User: How can an antibody grip a surface where acidic side chains lie among exposed hydrophobic ones? Covering a carboxylate costs it its water, while the greasy groups beside it favor burial. My target is a flavin reductase like domain-containing protein from Actinomycetes, and the binder is an Fv.

Target: MQPALTGPPPRQPGPDPRQLRDCLGRFGTGVSTVTYAGSNGFRGVTISSFTSVSLDPSLVLVSVSRRSRSCAGLRGAPFVVNVLAADQAPLALHFAGRPQSALAVPWLDQDGVPRLDSTVAWLLCRPWRTYDGGDHVLFLGEVQDFAHTSGEPLLFQDGDFRRPGPRIAVPPALETR

Starting design: VH: QVQLQESGPGLVKPSETLSLTCTVSGFSISLYSWHWVRQAPGKGLEWLGVIDSTGKTNYNTPFTSRLTISVDTSKNQFSLKLSSVTAADTAVYYCARFLATAFDHWGQGTLVTVSS VL: EIVLTQSPDFQSVTPKEKVTITCRASQSVGTSLHWYQQKPDQSPKLLIKHANQLLSGIPSRFSGSGSGTDFTLTINSLEAEDAATYYCQQGYKQPYTFGQGTKLEIK

Folding the sequences together gives this model.
């Protein structure tokens, strides 16, 4: 059963969805595929809405469209957030509903919890809580385990996949990492 | 605090079935995958098999015809049966929890001797 | 089956010295390679997961490195309590496998 909030807020006239998506697309993101075991095998859904939430407890957030089969499949299921590598754009498209005919998905079966091979990072999560997000559901996951490599991540901005650009020198006052 | 404890007979006759139970405390057995690993005296570690959170099993190739792993969620236990044992099956048997790709919790181990 | 080969099989070491143990996999395991310590009459204890992540409560003199096929466990200043057998384990692909072990003794 959902937490105390039930049902969406009253409908209001909203901005034009295409113009809003164009504006939001200016925000550059990594590209992640959330993987889990579905009733008929391993499943995945590509997202750009991955967010770190907390270090104690260790929580992350993913937002999944209610139209996706993964929205129902992720409820109550362990899942992995796979941070895709720069050369994994075909995987991103495949799990975004644009099947790639020649793609062999590099599944790794970790005792029934799937992840994707050769990603730049992965985070194994157990379900923490879900929240109503309008036409999406917000899934909080508690991080159980993780690993990463030094490879280049896949980026997304302005509707296009990109690689990281050159490093930018940061003034000596503060570095963020 | 997760604790695992193996129990069962320490002596089994050749050709009979070795039967062990692992009791899990401090944690629900239904949330993880559970494994059996053994170690013959003076030898290294050998993975035997797994039962995952959905009840699906997988066994190491030499044991596929003789090994059964099962779970009893009402008792928070999982079990191993190894049929048709020989002296080569004499070992310390460990139960273990697997998280992602590593065994992070182990039972204390129980020696099972196969002897007439 | 992925075979893990450790080197050396045995080493007798003076306290305070640096110890290096290697593990070579017969095929790539990515970073799914883990190290265990086993003292006599005890169960194995996980020291390092995912090649280089030290578990809570494990002394900082232990470290791990590597990816793919070649992995190293290092004990930077050996203490008497480190006398044990050390195993690597791959969790990349079933059947999961262990190295043959490296026994460390203190002189």
């Amino acid at each position: 059963m959902q937490p105390a909030l039930t049902g969406p807020p009253p409908r209001q006239p909203g901005p034009d969805p295409r113009q809003l998506r164009d504006c939001l697309g200016r925000f550059g993101t990594g590209v992640s595929t959330v993987t889990y075991a579905g009733s008929n095998g391993f499943r995945g859904v590509t997202i750009s809405s991955f967010t770190s939430v907390s270090l104690d407890p260790s929580l992350v957030l993913v937002s999944v469209s209610r139209r996706s089969r993964s929205c129902a499949g992720l409820r109550g299921a362990p899942f992995v957030v796979n941070v895709l590598a720069a050369d994994q754009a075909p995987l991103a498209l495949h799990f975004a509903g644009r099947p790639q005919s020649a793609l062999a998905v590099p599944w790794l079966d970790q005792d029934g919890v799937p992840r994707l091979d050769s990603t730049v990072a992965w985070l194994l999560c157990r379900p923490w809580r879900t929240y109503d997000g309008g036409d999406h559901v917000l899934f909080l996951g508690e991080v159980q385990d993780f690993a990463h490599t030094s490879g280049e991540p896949l980026l997304f901005q302005d509707g296009d996949f990109r690689r990281p650009g050159p490093r930018i020198a940061v003034p000596p006052a503060l570095e963020t990492r | 605090q997760v604790q695992l404890q193996e129990s069962g007979p320490g002596l089994v006759k050749p050709s009979e079935t070795l039967s062990l139970t692992c009791t899990v405390s401090g944690f629900s057995i239904s949330l993880y995958s559970w494994h059996w690993v053994r170690q013959a005296p003076g030898k290294g570690l050998e993975w035997l098999g797994v039962i995952d959170s959905t009840g699906k099993t997988n066994y190491n190739t030499p044991f596929t015809s003789r090994l059964t792993i099962s779970v009893d969620t009402s008792k928070n236990q999982f079990s191993l049966k190894l049929s048709s044992v020989t002296a080569a099956d004499t070992a310390v048997y460990y139960c273990a929890r697997f998280l992602a790709t590593a065994f992070d919790h182990w039972g204390q181990g129980t020696l099972v001797t196969v002897s007439s | 089956e992925i075979v893990l080969t450790q080197s050396p099989d045995f080493q007798s070491v003076t306290p305070k010295e640096k110890v290096t143990i290697t593990c070579r996999a017969s095929q790539s395991v990515g970073t799914s390679l883990h190290w265990y310590q086993q003292k006599p009459d005890q169960s194995p204890k996980l020291l390092i997961k995912h090649a280089n992540q030290l578990l809570s409560g494990i002394p900082s003199r232990f470290s791990g490195s590597g990816s793919g096929t070649d992995f190293t466990l290092t004990i930077n200043s050996l203490e008497a309590e480190d006398a044990a057998t050390y195993y690597c384990q791959q969790g990349y692909k079933q059947p999961y496998t262990f190295g043959q072990g490296t026994k460390l003794e203190i002189k």

Reply: The site is mostly strands, with adjoining loops. In the starting model, the target's loop residue D111 takes hydrogen bonds from VH S33 and H35 and VL Q94 and Y96. Target W122 and D145 meet VH A100 and VL H50, while target L108 and D117 meet VL Y92. Numbering is sequential along each chain and follows no antibody scheme. All structures and outcomes here are computed rather than measured, with binding predicted from how a model scores the interface.

User: What happens with VH F98Y and VL G91A together?

Reply: Predicted affinity decreases relative to the start, so neither is kept. In CDR-H3, tyrosine rests against target D111 as phenylalanine does, and in CDR-L3, alanine only grazes target Q110, like glycine. The pose shifts, however, and VH A100 loses its contact with target W122. The added bulk may nudge the Fv out of place, though neither substitution can be singled out.

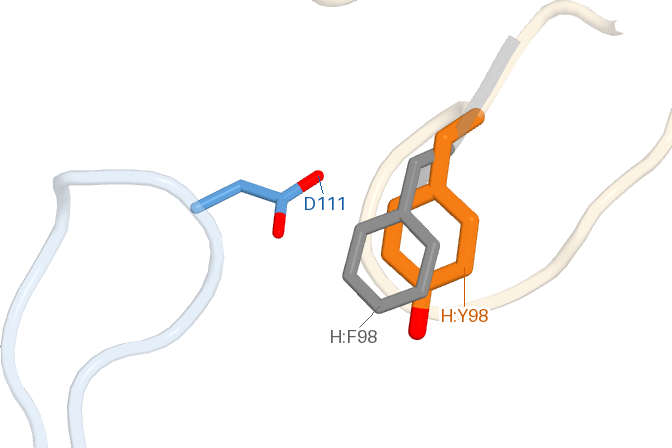
VH F98Y beside target D111, with the old side chain gray, the new one orange and the target's residues blue. Here and below, any dashes link polar atoms that lie close in one sampled model; only those that persist from model to model count as bonds in the text.

User: What about VH A100R?

Reply: This design is expected to be a far weaker binder than the start. The CDR-H3 alanine nestles against target W122 and D145, and with arginine the model cannot place the Fv reliably. A positive charge near an aspartate looks attractive, but the space probably suits a methyl group much better than a long side chain.

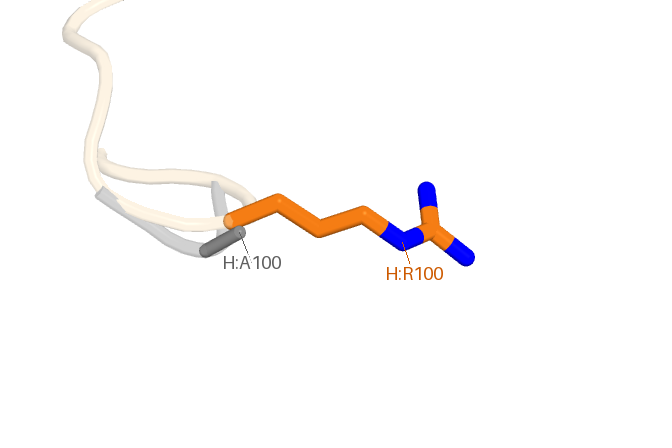
VH A100R, with the old binder overlaid on the new pose.

User: And its neighbor, VH T101Q?

Reply: It comes out far behind the start, which remains the best design so far. Threonine only brushes target Q110, yet glutamine leaves the binding arrangement uncertain. So light a contact does not explain the loss. Perhaps the short, branched threonine helps shape CDR-H3.

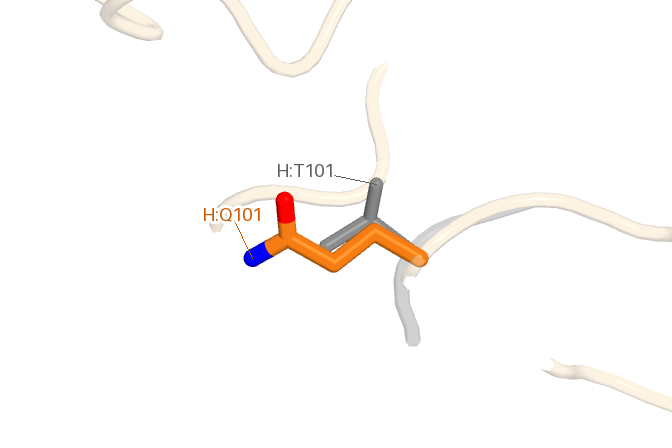
VH T101Q, with the earlier binder superimposed on the new pose.

User: What does VL Y92R do?

Reply: Computed binding goes up, and this becomes the best design so far. The CDR-L3 tyrosine lies against target L108 and hydrogen bonds to target D117. Arginine keeps the leucine contact and forms a salt bridge with the aspartate. It likely suits this mixed patch because its hydrocarbon stem can cover a hydrophobic group while its charged tip pairs with the acid. VL R92 is carried forward.

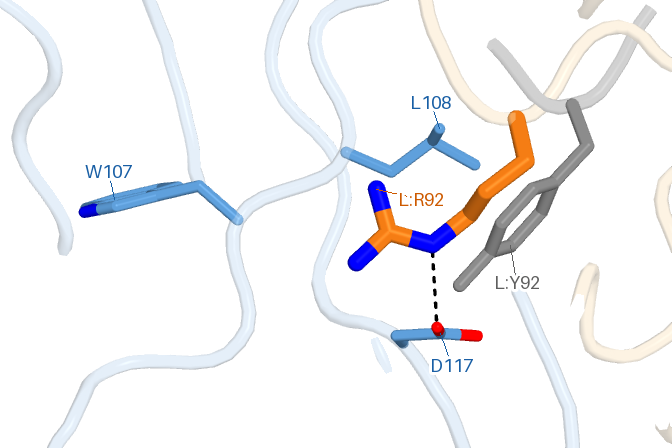
VL Y92R with target W107, L108 and D117.

User: On that background, how does VL K49N fare?

Reply: Predicted affinity decreases sharply, so lysine stays. Although it is a framework residue, VL K49 forms a salt bridge with target D145. Asparagine is shorter and neutral, and the model finds no dependable placement with it. Loss of the charge pair is a plausible cause.

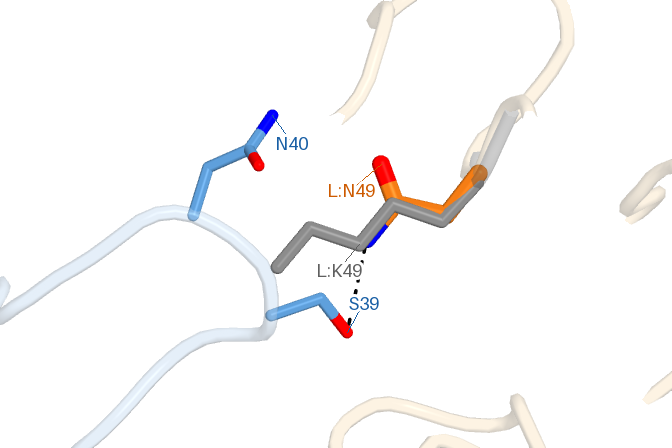
VL K49N with target S39 and N40, the old binder overlaid on the new pose.

User: What if VH D52S is combined with VL Y96I?

Reply: The pair is far inferior by the score to the best design so far and is dropped. Beforehand, VH D52 in CDR-H2 sits against target D111, and VL Y96 in CDR-L3 hydrogen bonds to the same residue. Afterward, the complex is too uncertain to read. Removing an acid beside another acid might seem helpful, but isoleucine cannot supply tyrosine's hydrogen bond. This design does not separate the two effects.

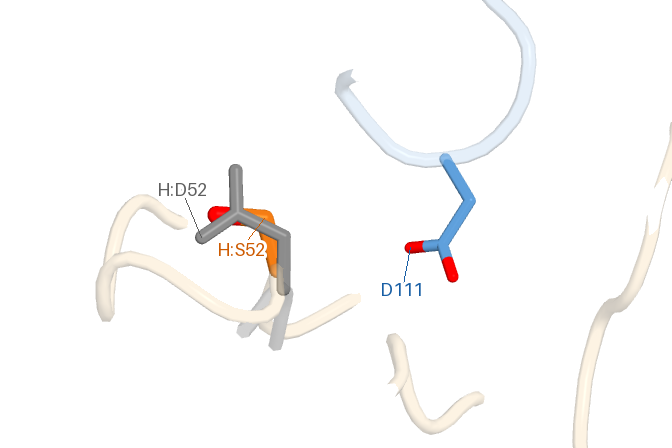
VH D52S beside target D111.

User: How about VH A100I with VH T101N?

Reply: Computed binding goes down steeply, and both original residues stay. In the best design so far, the alanine meets target W122 and D145 and the threonine leans on target Q110. The new design has no trustworthy docking. Isoleucine may crowd the alanine's space, or asparagine may alter the loop. Either would agree with the earlier single substitutions at these positions.

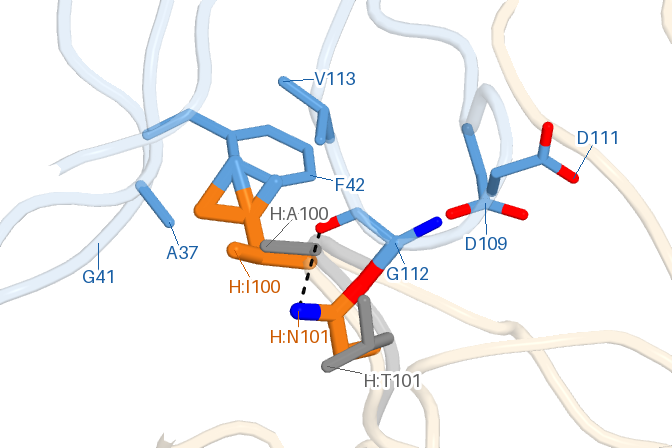
VH A100I and T101N with target residues including D109, D111 and V113, the old binder superimposed on the new pose.

User: What is the effect of VH S33G?

Reply: Predicted affinity is about unchanged, and the best design so far keeps its serine. That CDR-H1 side chain touches target D111 and hydrogen bonds to it, whereas glycine hardly reaches it. Other contacts appear: VH L31 meets target P78, VH Y32 meets target L124, and VH S53 hydrogen bonds to the backbone of target D111. These may offset the lost bond.

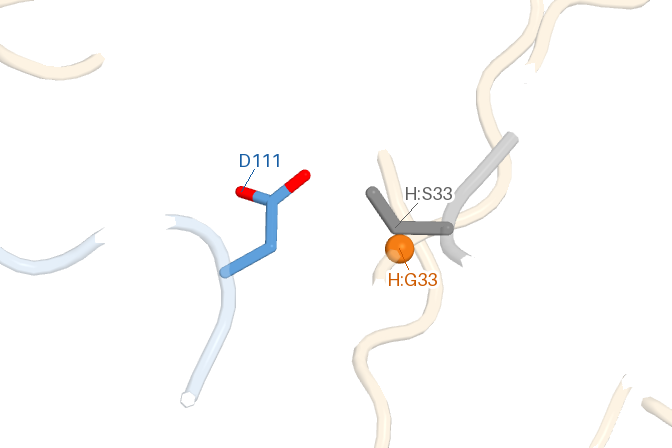
VH S33G next to target D111.

User: And VL Y96F?

Reply: It comes out far behind the best design so far and is set aside. Phenylalanine keeps the ring but lacks the hydroxyl that lets tyrosine hydrogen bond to target D111, and the model no longer settles on a pose. Since only the hydroxyl differs, a polar partner for that carboxylate appears important here.

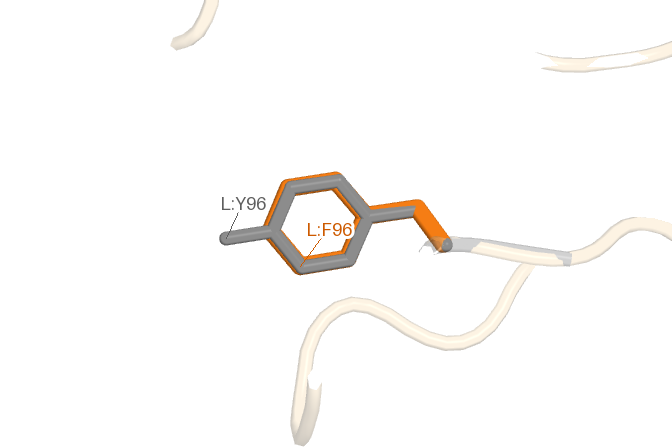
VL Y96F, with the old binder laid over the new pose.

User: What does the prediction say for VH S33Y?

Reply: The design is expected to be a much weaker binder, so serine remains. In place of serine's close fit and hydrogen bond with target D111, there is no reliable interface to inspect. Because glycine is tolerated, the ring's bulk is a likelier cause than the missing serine bond.

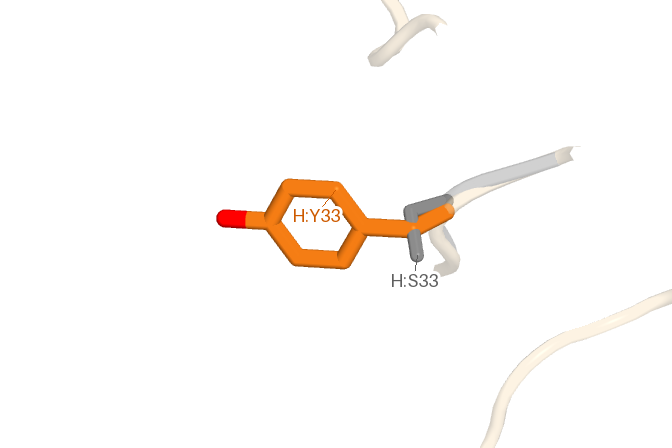
VH S33Y, with the earlier binder overlaid on the new pose.

User: What about VL S32N together with VL Y96R?

Reply: Predicted affinity increases greatly, making this the best design so far, and both are carried forward. In CDR-L1, asparagine hydrogen bonds to target R115 just as serine does. At VL 96, the hydrogen bond to target D111 becomes a salt bridge. Elsewhere, VL K49 now also presses against its salt-bridge partner, target D145. Giving the enclosed D111 a countercharge is an appealing explanation, but neither substitution appears alone, so the credit belongs to the pair.

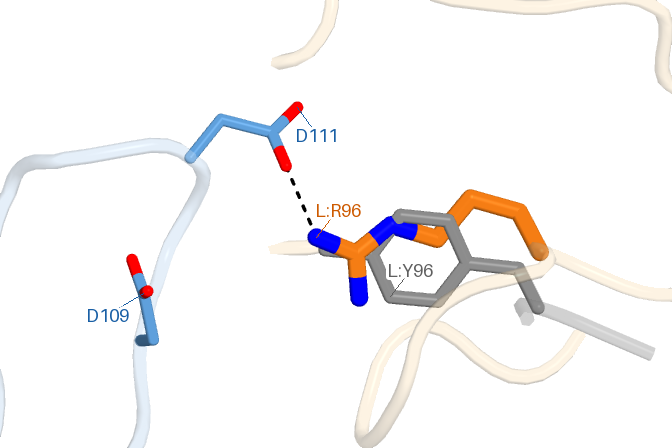
VL Y96R with target D109 and D111.

User: From there, how does VL R96W compare?

Reply: Computed binding goes down a long way, and arginine is retained. Tryptophan removes the charge that pairs with target D111, and the Fv's position becomes doubtful. Its ring NH can donate a hydrogen bond, but the bulky, rigid indole probably cannot present it where tyrosine or arginine reaches.

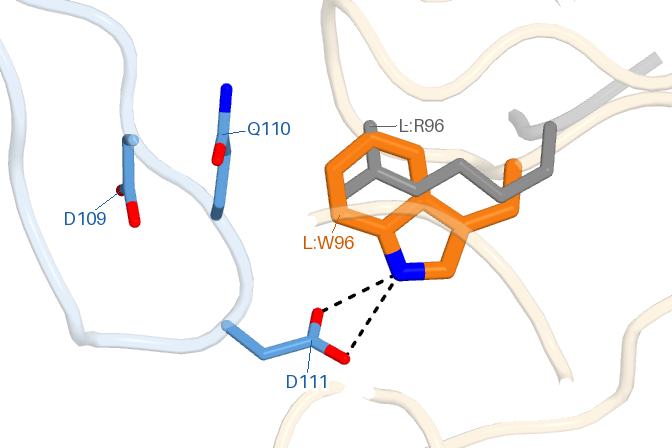
VL R96W with target D109, Q110 and D111.

User: What happens with VL H50F and VL R92L?

Reply: This design is far inferior by the score, so neither is adopted. VL H50 in CDR-L2 lies against target W122, D145 and A147 and hydrogen bonds to D145. VL R92 covers target L108 and pairs with target D117. The replacements yield no credible pose. Both offer hydrophobic surface while depriving an aspartate of a polar partner, which may explain the loss, though their shares are unknown.

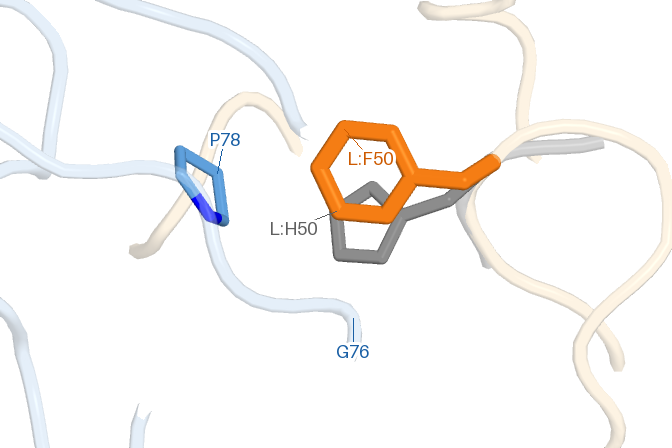
VL H50F with target G76 and P78, the old binder laid over the new pose.

User: And VH S33K with VH T101Y?

Reply: The pair comes out far behind, leaving the best design so far as it is. The serine hydrogen bonds to target D111, and the threonine skims target L108, Q110 and R115. With lysine and tyrosine, the model cannot locate the Fv with confidence. Lysine could in principle pair with the aspartate, but larger residues at each position already fare badly alone, so crowding at either is plausible.

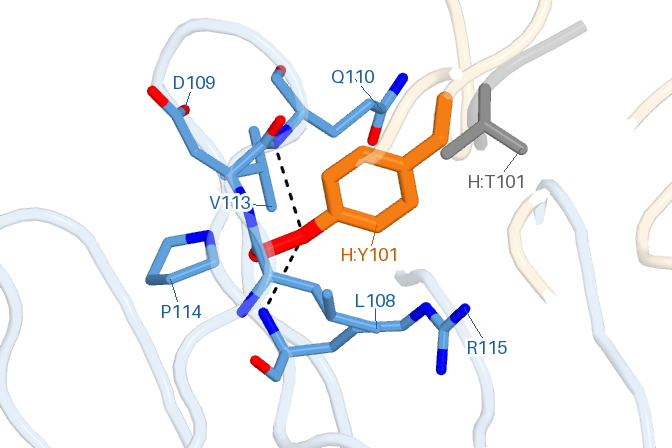
VH T101Y with target L108, D109, Q110, V113, P114 and R115.

User: Which design is best overall, and what does this target want from a binder?

Reply: The best carries VL S32N, Y92R and Y96R with VH unchanged, and it is expected to be a far stronger binder than the start.

Final design: VH: QVQLQESGPGLVKPSETLSLTCTVSGFSISLYSWHWVRQAPGKGLEWLGVIDSTGKTNYNTPFTSRLTISVDTSKNQFSLKLSSVTAADTAVYYCARFLATAFDHWGQGTLVTVSS VL: EIVLTQSPDFQSVTPKEKVTITCRASQSVGTNLHWYQQKPDQSPKLLIKHANQLLSGIPSRFSGSGSGTDFTLTINSLEAEDAATYYCQQGRKQPRTFGQGTKLEIK

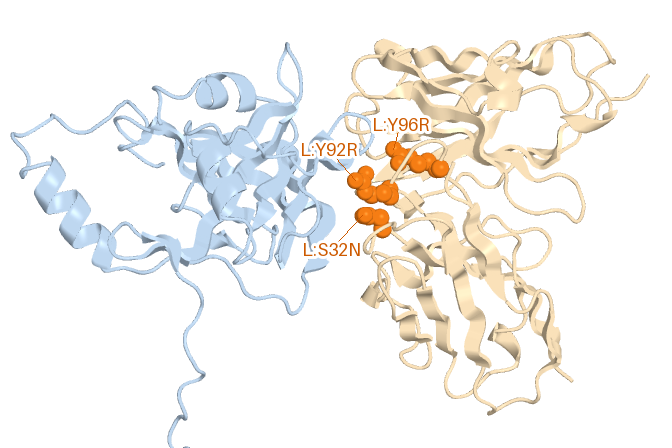
The whole final complex, with the target pale blue, the binder pale orange and the side chains that differ from the start as orange spheres.

Its interface is confidently modelled, and the predictions favor positive side chains placed to reach the target's aspartates: VL R96 for D111, VL R92 for D117 and VL K49 for D145. Hydrogen bonds surround these pairs, from VH S33, VH H35 and VL Q94 to target D111, VL H50 to target D145, VL N32 to target R115, and VL Q53 to the backbone of target F146. VH supplies much of the packing, with F27, L31, Y32 and L99 spread over target P78, L124, R126 and Q144, and VH F98 against target Q110 and D111.

The predictions also favor compact residues in the VH loops: serine or glycine at 33, alanine at 100 and threonine at 101. They argue against enlarging those positions, even to bring a positive charge near an acid, and against removing the charge at VL 49 or putting a hydrophobic residue without a well-placed donor at VL 96.